Interviewer: An aspartate on a strand of the target, a bacterial UPF0033 domain-containing protein, meets both CDR2 and CDR3 of our nanobody.

The target's sequence is: MSAIVDATGLSCPQPVILTMNEIKKVGRGEITVLVDTVTSKENVSRAAIAQGWTLKSVEEEGETFRITITKS

The starting nanobody is: EVQLVESGGGLVQPGGSLTLSCAASGFTVSDYGNAWYRQAPGKKRELVAGITFRGNTDYMDSVKGRFTISRDNAKNSVYLQMNSLRAEDTAVYYCATLRKKTTIISAENDYLWGQGTLVTVSS

Computed backbone of the complex, before any changes:
Amino acid sequence: MSAIVDATGLSCPQPVILTMNEIKKVGRGEITVLVDTVTSKENVSRAAIAQGWTLKSVEEEGETFRITITKS
Amino acid sequence: EVQLVESGGGLVQPGGSLTLSCAASGFTVSDYGNAWYRQAPGKKRELVAGITFRGNTDYMDSVKGRFTISRDNAKNSVYLQMNSLRAEDTAVYYCATLRKKTTIISAENDYLWGQGTLVTVSS
Repeated sequence: MSAIVDATGLSCPQPVILTMNEIKKVGRGEITVLVDTVTSKENVSRAAIAQGWTLKSVEEEGETFRITITKS
Repeated sequence: EVQLVESGGGLVQPGGSLTLSCAASGFTVSDYGNAWYRQAPGKKRELVAGITFRGNTDYMDSVKGRFTISRDNAKNSVYLQMNSLRAEDTAVYYCATLRKKTTIISAENDYLWGQGTLVTVSS
């Protein structure tokens, strides 16, 4: 685990912006992104894949989606 | 004066439990993200658990289901409940609090650090 990006309570486009900024900052590793809408889950996942990161898992816990992305 | 003071470390047998406490003074601990890091001898310091100022948590894979990070606002404290302890959990555990209101917890952040408390898991 390299970082936790808590984007819950944020509306489009903030979850994607925060995720993209953290991806650029660390360059590689494992990032957990927390969002609370299906739209943000889909957009964050898609953006991460477009940046060459692997979608390790997407877990739903209550109203929160937990997205784990990795890049070696 | 701002401080974090850890307590609750000690010697425990494998399978045992410990509760680490981190008392904050000089600021309200729940206004910021909080983390527990650990460092074993000869190893890099690693992020064990984090709780954002919004209250959302995450854990390193090897401790998921065994460790729980929490806060008690009335006591201005952060806790790490450690269950089913293993020899590989032996380390100095550090409480860390972000110096800024950000929803991002990472090793690159600027933290206020506690002094550390030693946890030894040995039969």

How do they fit together?

Designer: Around that aspartate, Asp6, the nanobody's CDR2 loop offers side-chain hydrogen bonds, while CDR3 pairs with the strand's backbone. Numbering is sequential along each chain, not by an antibody scheme. All structures and effects here are a structural model's predictions, plausible but unverified by measurement.

Interviewer: What does editing threonine 52 to histidine, in CDR2, do?

Designer: Predicted affinity is much lower. Thr52 rests against the target's Asp6 and hydrogen-bonds to it, whereas this candidate has no dependable placement. The ring may be too bulky there.

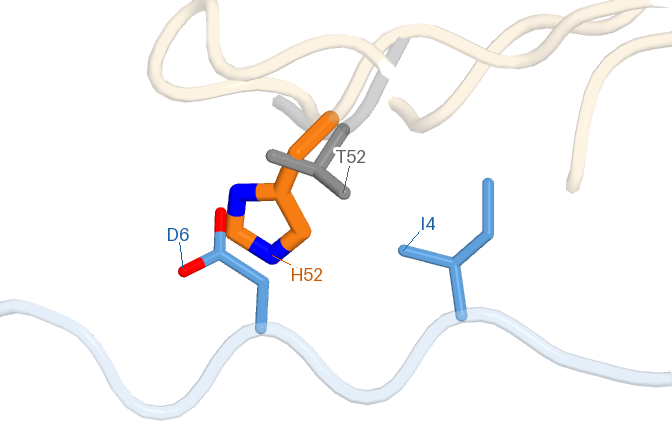
Threonine 52 to histidine, overlaid on the incumbent's pose, with the old side chain gray, the new orange, and target Ile4 and Asp6 blue. Here and below, any dashes link polar atoms that lie close in one sampled model; only those that persist from model to model count as bonds in the text.

Interviewer: And threonine 52 to asparagine?

Designer: The predicted effect is strongly negative, again without a reliable pose. Asparagine can also donate hydrogen bonds, so target Asp6 seems to need threonine's particular geometry.

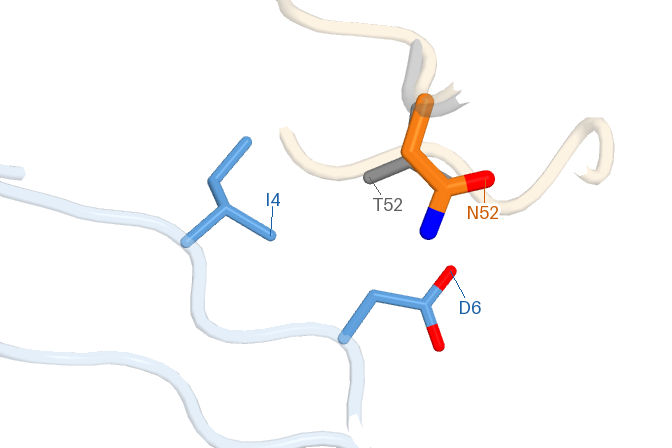
Threonine 52 to asparagine, overlaid on the incumbent's pose beside target Ile4 and Asp6.

Interviewer: In CDR3, what about isoleucine 105 to tyrosine?

Designer: Predicted affinity is lower. Ile105 lies against target Ile4, their backbones hydrogen-bonded. The candidate's position is uncertain; perhaps an aromatic ring disturbs that pairing.

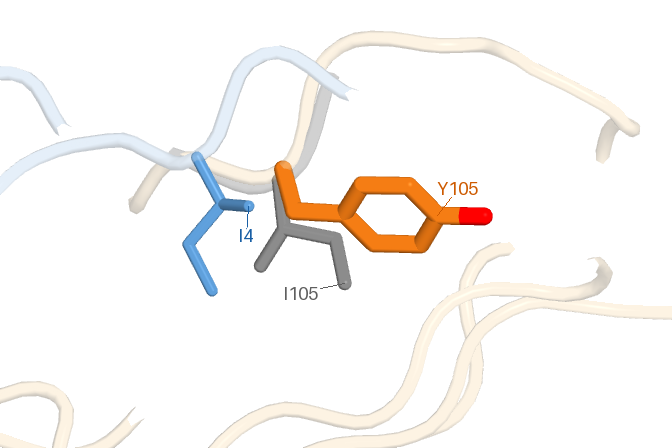
Isoleucine 105 to tyrosine, with target Ile4.

Interviewer: Suppose we combine threonine 57 to valine, aspartate 58 to glutamate, glutamate 108 to arginine and asparagine 109 to proline.

Designer: Predicted affinity is far lower, and no clear arrangement emerges. In the incumbent's CDR2, Thr57's backbone hydrogen-bonds to target Arg66, and Asp58 forms a salt bridge with it. In CDR3, Glu108 touches target Lys25, while Asn109 has no stable contact. No single edit can take the blame.

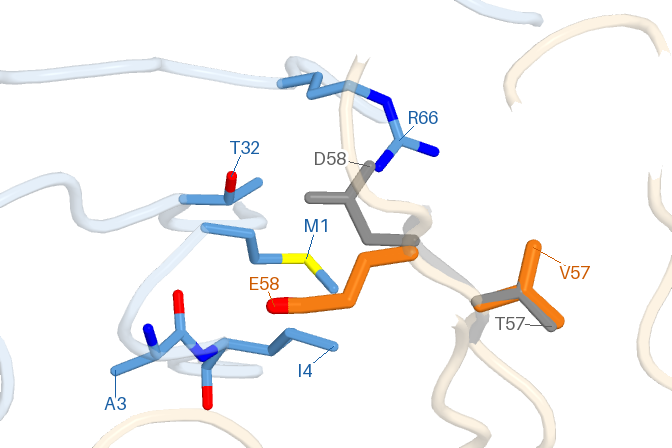
Aspartate 58 to glutamate and threonine 57 to valine, overlaid on the incumbent's pose near target Ile4, Thr32 and Arg66.

Interviewer: How about asparagine 56 to glutamine, isoleucine 105 to valine, serine 106 to aspartate and alanine 107 to leucine?

Designer: Together they have a strongly negative predicted effect. The incumbent's Asn56 hydrogen-bonds to target Asp6 and Thr8, and its residues 105 to 107 run along target Ile4, Ala3 and, faintly, Ser2. With both loops altered and no trustworthy pose, the cause stays open.

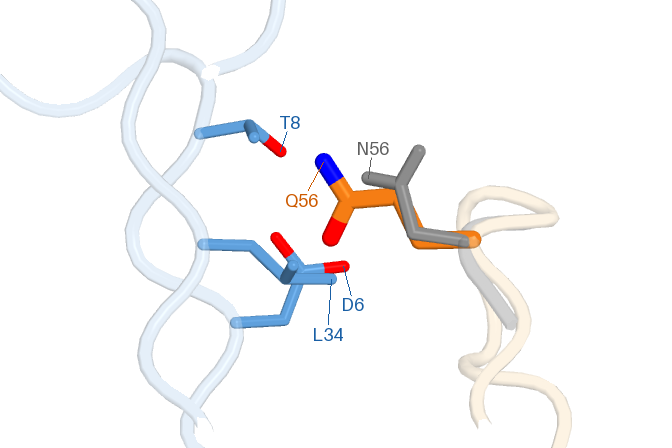
Asparagine 56 to glutamine, overlaid on the incumbent's pose with target Asp6, Thr8 and Leu34.

Interviewer: What does isoleucine 105 to tryptophan give?

Designer: Much lower predicted affinity, and no settled placement. Tryptophan is larger than tyrosine and fares worse, suggesting limited room beside target Ile4.

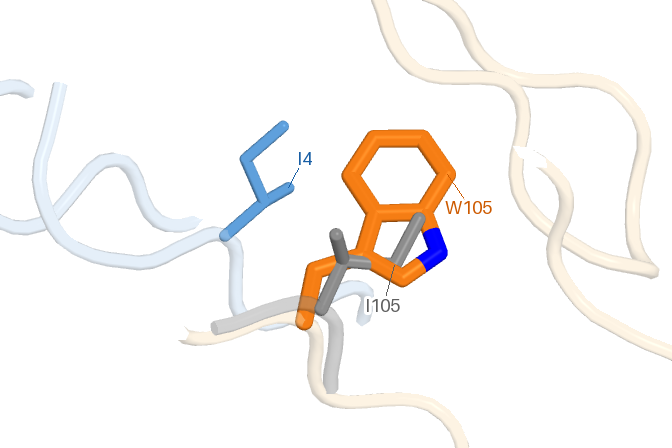
Isoleucine 105 to tryptophan, with target Ile4.

Interviewer: And asparagine 56 to histidine, in CDR2?

Designer: Predicted affinity is essentially unchanged, so the starting design remains the incumbent. Histidine loses asparagine's hydrogen bonds to target Asp6 and Thr8 but lies against those residues and Leu34. Ring packing may offset the loss.

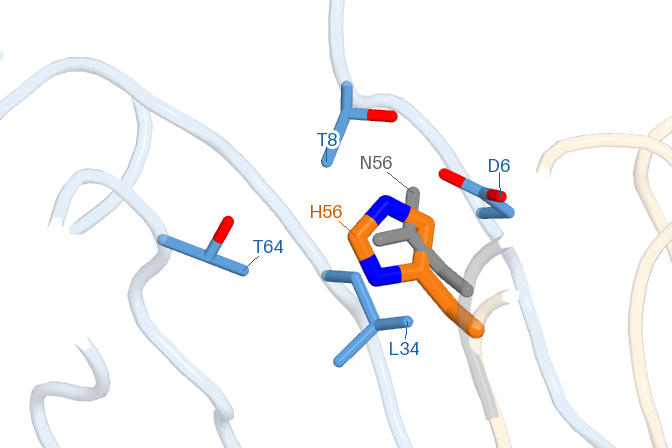
Asparagine 56 to histidine, among target Asp6, Thr8, Leu34 and Thr64.

Interviewer: Nearby, what about aspartate 58 to arginine?

Designer: The predicted effect is sharply negative. Asp58 nestles against target Met1, Ile4 and Thr32, hydrogen-bonds to Thr32 and pairs with Arg66's positive charge. The candidate cannot be placed reliably, plausibly because arginine brings bulk and repulsion where the salt bridge sits.

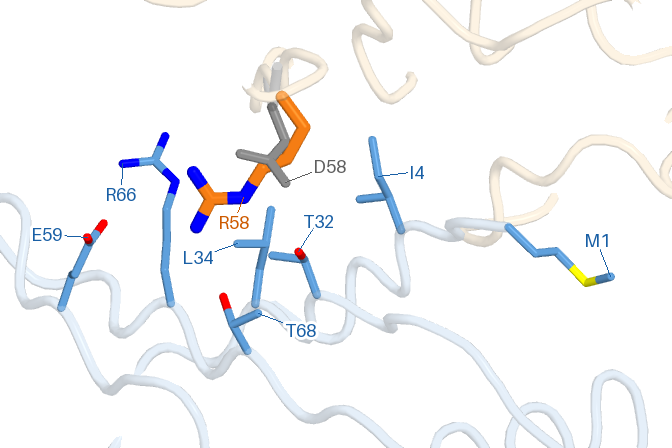
Aspartate 58 to arginine, with target residues including Met1, Ile4, Thr32 and Arg66.

Interviewer: How does glutamate 108 to glycine, in CDR3, fare?

Designer: Predicted affinity is higher, and this candidate becomes the incumbent. Glycine only grazes target Lys25, where glutamate packs, but the nanobody's Asn109 now hydrogen-bonds to that lysine, and Ser106 leaves target Ala3. Glycine's flexibility may let the loop settle more comfortably.

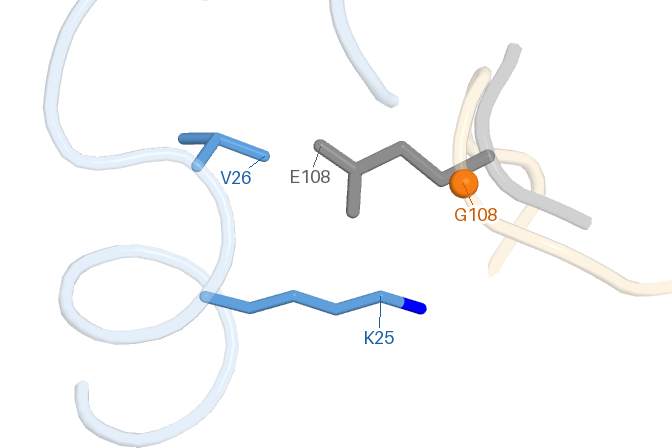
Glutamate 108 to glycine, near target Lys25 and Val26.

Interviewer: On that background, what does threonine 52 to histidine do?

Designer: Once more, predicted affinity is far lower. No credible pose replaces threonine's hydrogen-bonded fit against target Asp6, so Gly108 apparently does nothing to accommodate the ring.

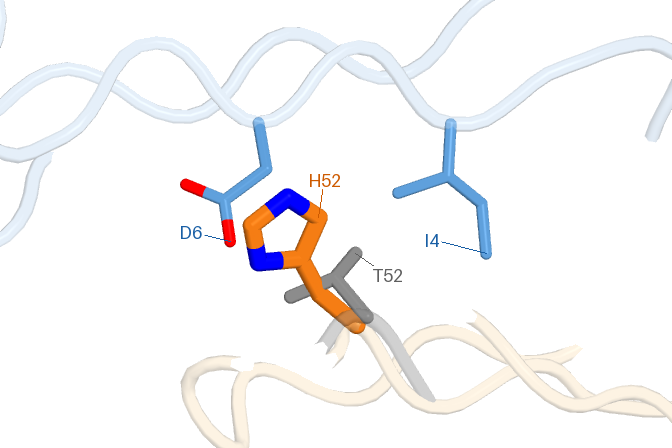
Threonine 52 to histidine, overlaid on the Gly108 incumbent's pose beside target Ile4 and Asp6.

Interviewer: And threonine 103 to proline, in CDR3?

Designer: The predicted effect is strongly positive, and proline joins the incumbent. It keeps the packing and backbone-to-backbone hydrogen bond with target Asp6, while losing threonine's additional bond to that backbone. Contacts alone don't explain the gain; proline's rigid ring may hold the loop in its pairing shape.

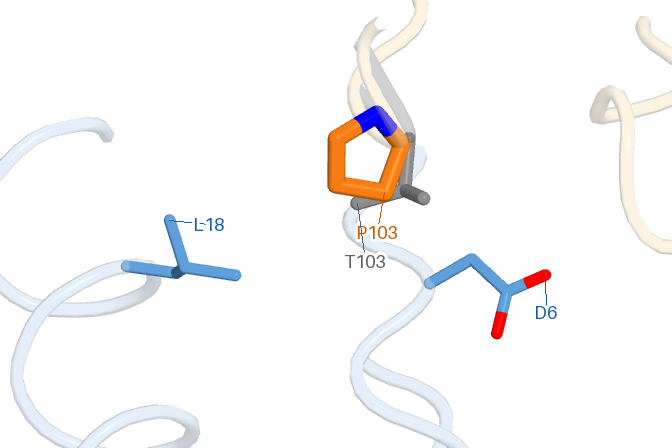
Threonine 103 to proline, with target Asp6 and Leu18.

Interviewer: Take phenylalanine 53 to threonine, asparagine 56 to histidine, isoleucine 104 to valine and asparagine 109 to serine together.

Designer: That candidate has higher predicted affinity, so all four edits carry forward. In CDR2, neither residue at 53 has a lasting contact, and His56 keeps the hydrogen bond to target Asp6 while simply resting on Thr8 and Leu34. In CDR3, Val104 retains target Val5 and adds Glu22, while Ser109 gives up the bond to Lys25. The nanobody's Ala107 also gains a backbone pairing with target Ser2. That extended pairing may help, but no edit earns individual credit.

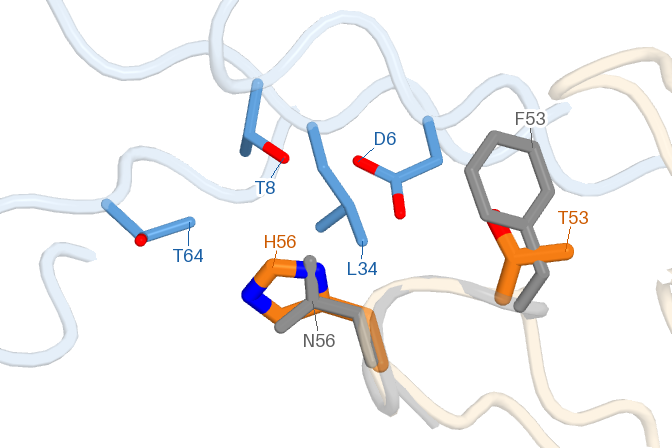
Asparagine 56 to histidine and phenylalanine 53 to threonine, with target Asp6, Thr8, Leu34 and Thr64.

Interviewer: What about serine 109 to tyrosine?

Designer: Predicted affinity is much lower, with the pose unresolved. Ser109 merely brushes target Lys25, so lost contacts hardly explain it. A large ring might distort CDR3.

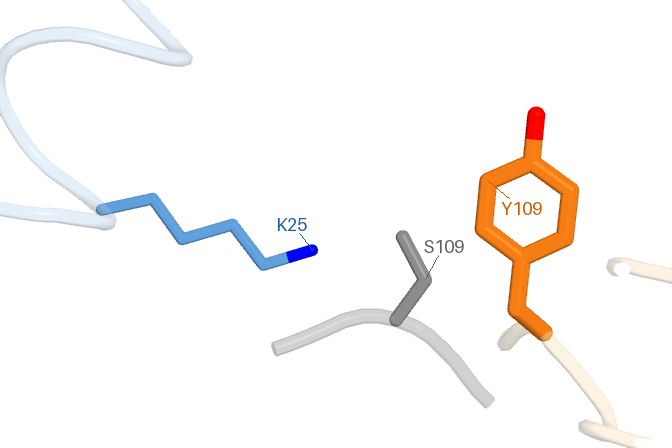
Serine 109 to tyrosine, overlaid on the incumbent's pose near target Lys25.

Interviewer: And serine 106 to glycine, in the same loop?

Designer: The predicted effect is negative. In this incumbent, Ser106 hydrogen-bonds to Glu22 on the target's helix. Glycine lacks the hydroxyl and only skims target Ser2 and Ala3. New packing between Pro103 and target Leu18 apparently fails to compensate.

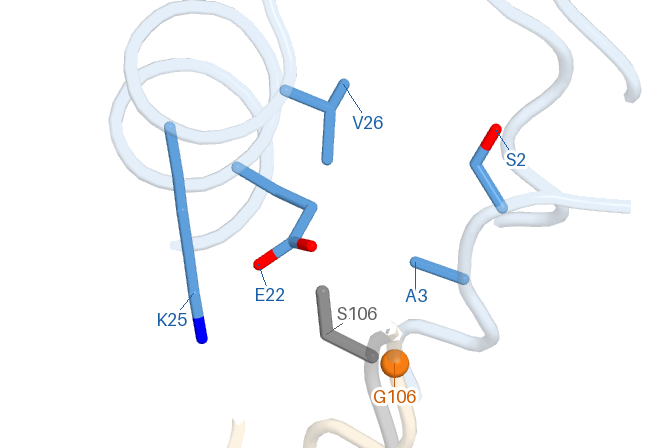
Serine 106 to glycine, with target residues including Ser2, Ala3 and Glu22.

Interviewer: Consider threonine 52 to alanine, aspartate 58 to glycine, proline 103 to leucine and serine 106 to tyrosine.

Designer: Predicted affinity is far lower, and no convincing complex appears. The edits remove side chains that bond to target Asp6, Thr32, Arg66 and Glu22, along with proline's rigidity. Any of those losses could matter.

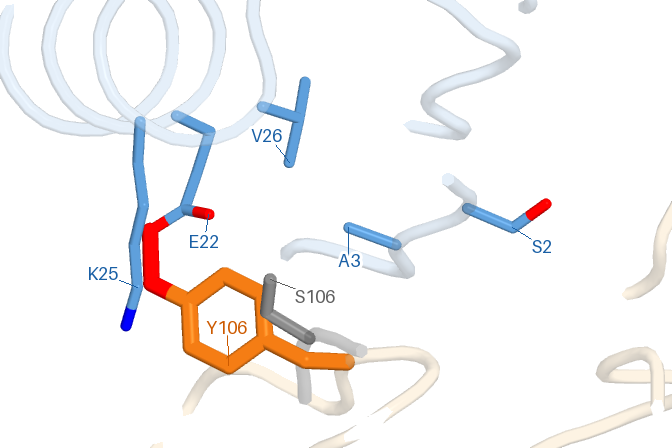
Serine 106 to tyrosine, with target residues including Ala3, Glu22 and Lys25.

Interviewer: What does proline 103 to threonine do?

Designer: Its predicted effect is negative, so proline stays. Threonine regains its extra hydrogen bond to target Asp6's backbone, and the nanobody's Arg54 now leans on Asp6. Losing despite those additions supports the inference that loop shape matters more here.

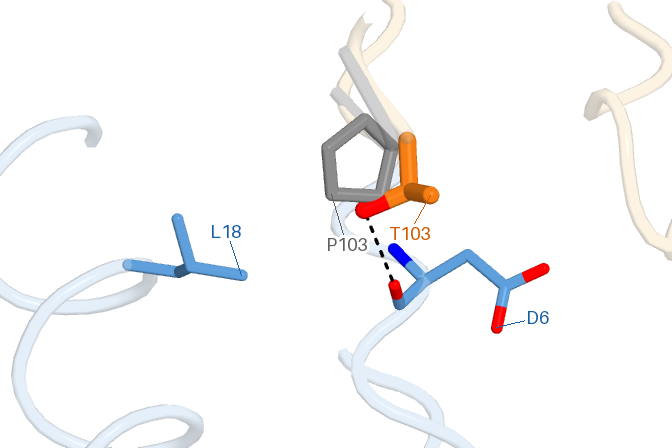
Proline 103 to threonine, with target Asp6 and Leu18.

Interviewer: Which design is best overall?

Designer: The incumbent carrying Thr53, His56, Pro103, Val104, Gly108 and Ser109, whose predicted affinity is far higher than the starting design's and whose interface is confidently modelled.

Its sequence is: EVQLVESGGGLVQPGGSLTLSCAASGFTVSDYGNAWYRQAPGKKRELVAGITTRGHTDYMDSVKGRFTISRDNAKNSVYLQMNSLRAEDTAVYYCATLRKKTPVISAGSDYLWGQGTLVTVSS

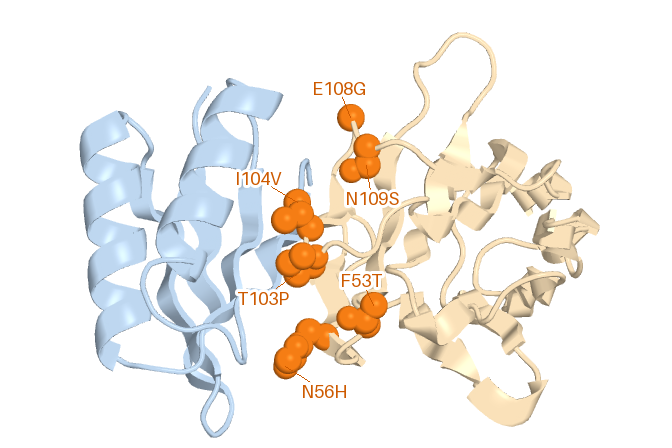
The final complex, with the target pale blue, the nanobody pale orange and side chains differing from the start as orange spheres.

Interviewer: So what does this target want from a binder?

Designer: In CDR2, the predictions favor closely fitted polar groups: threonine at 52 and asparagine or histidine at 56 around target Asp6, and aspartate at 58 facing target Thr32 and Arg66.

In CDR3, they favor backbone pairing from positions 103, 105 and 107 to target Asp6, Ile4 and Ser2. The preferred side chains are rigid proline at 103, aliphatic residues at 104 and 105, serine at 106 for target Glu22, and glycine at 108.

They disfavor histidine or asparagine at 52, arginine at 58, large aromatic rings at 105 or 109, and removing the side chain at 106.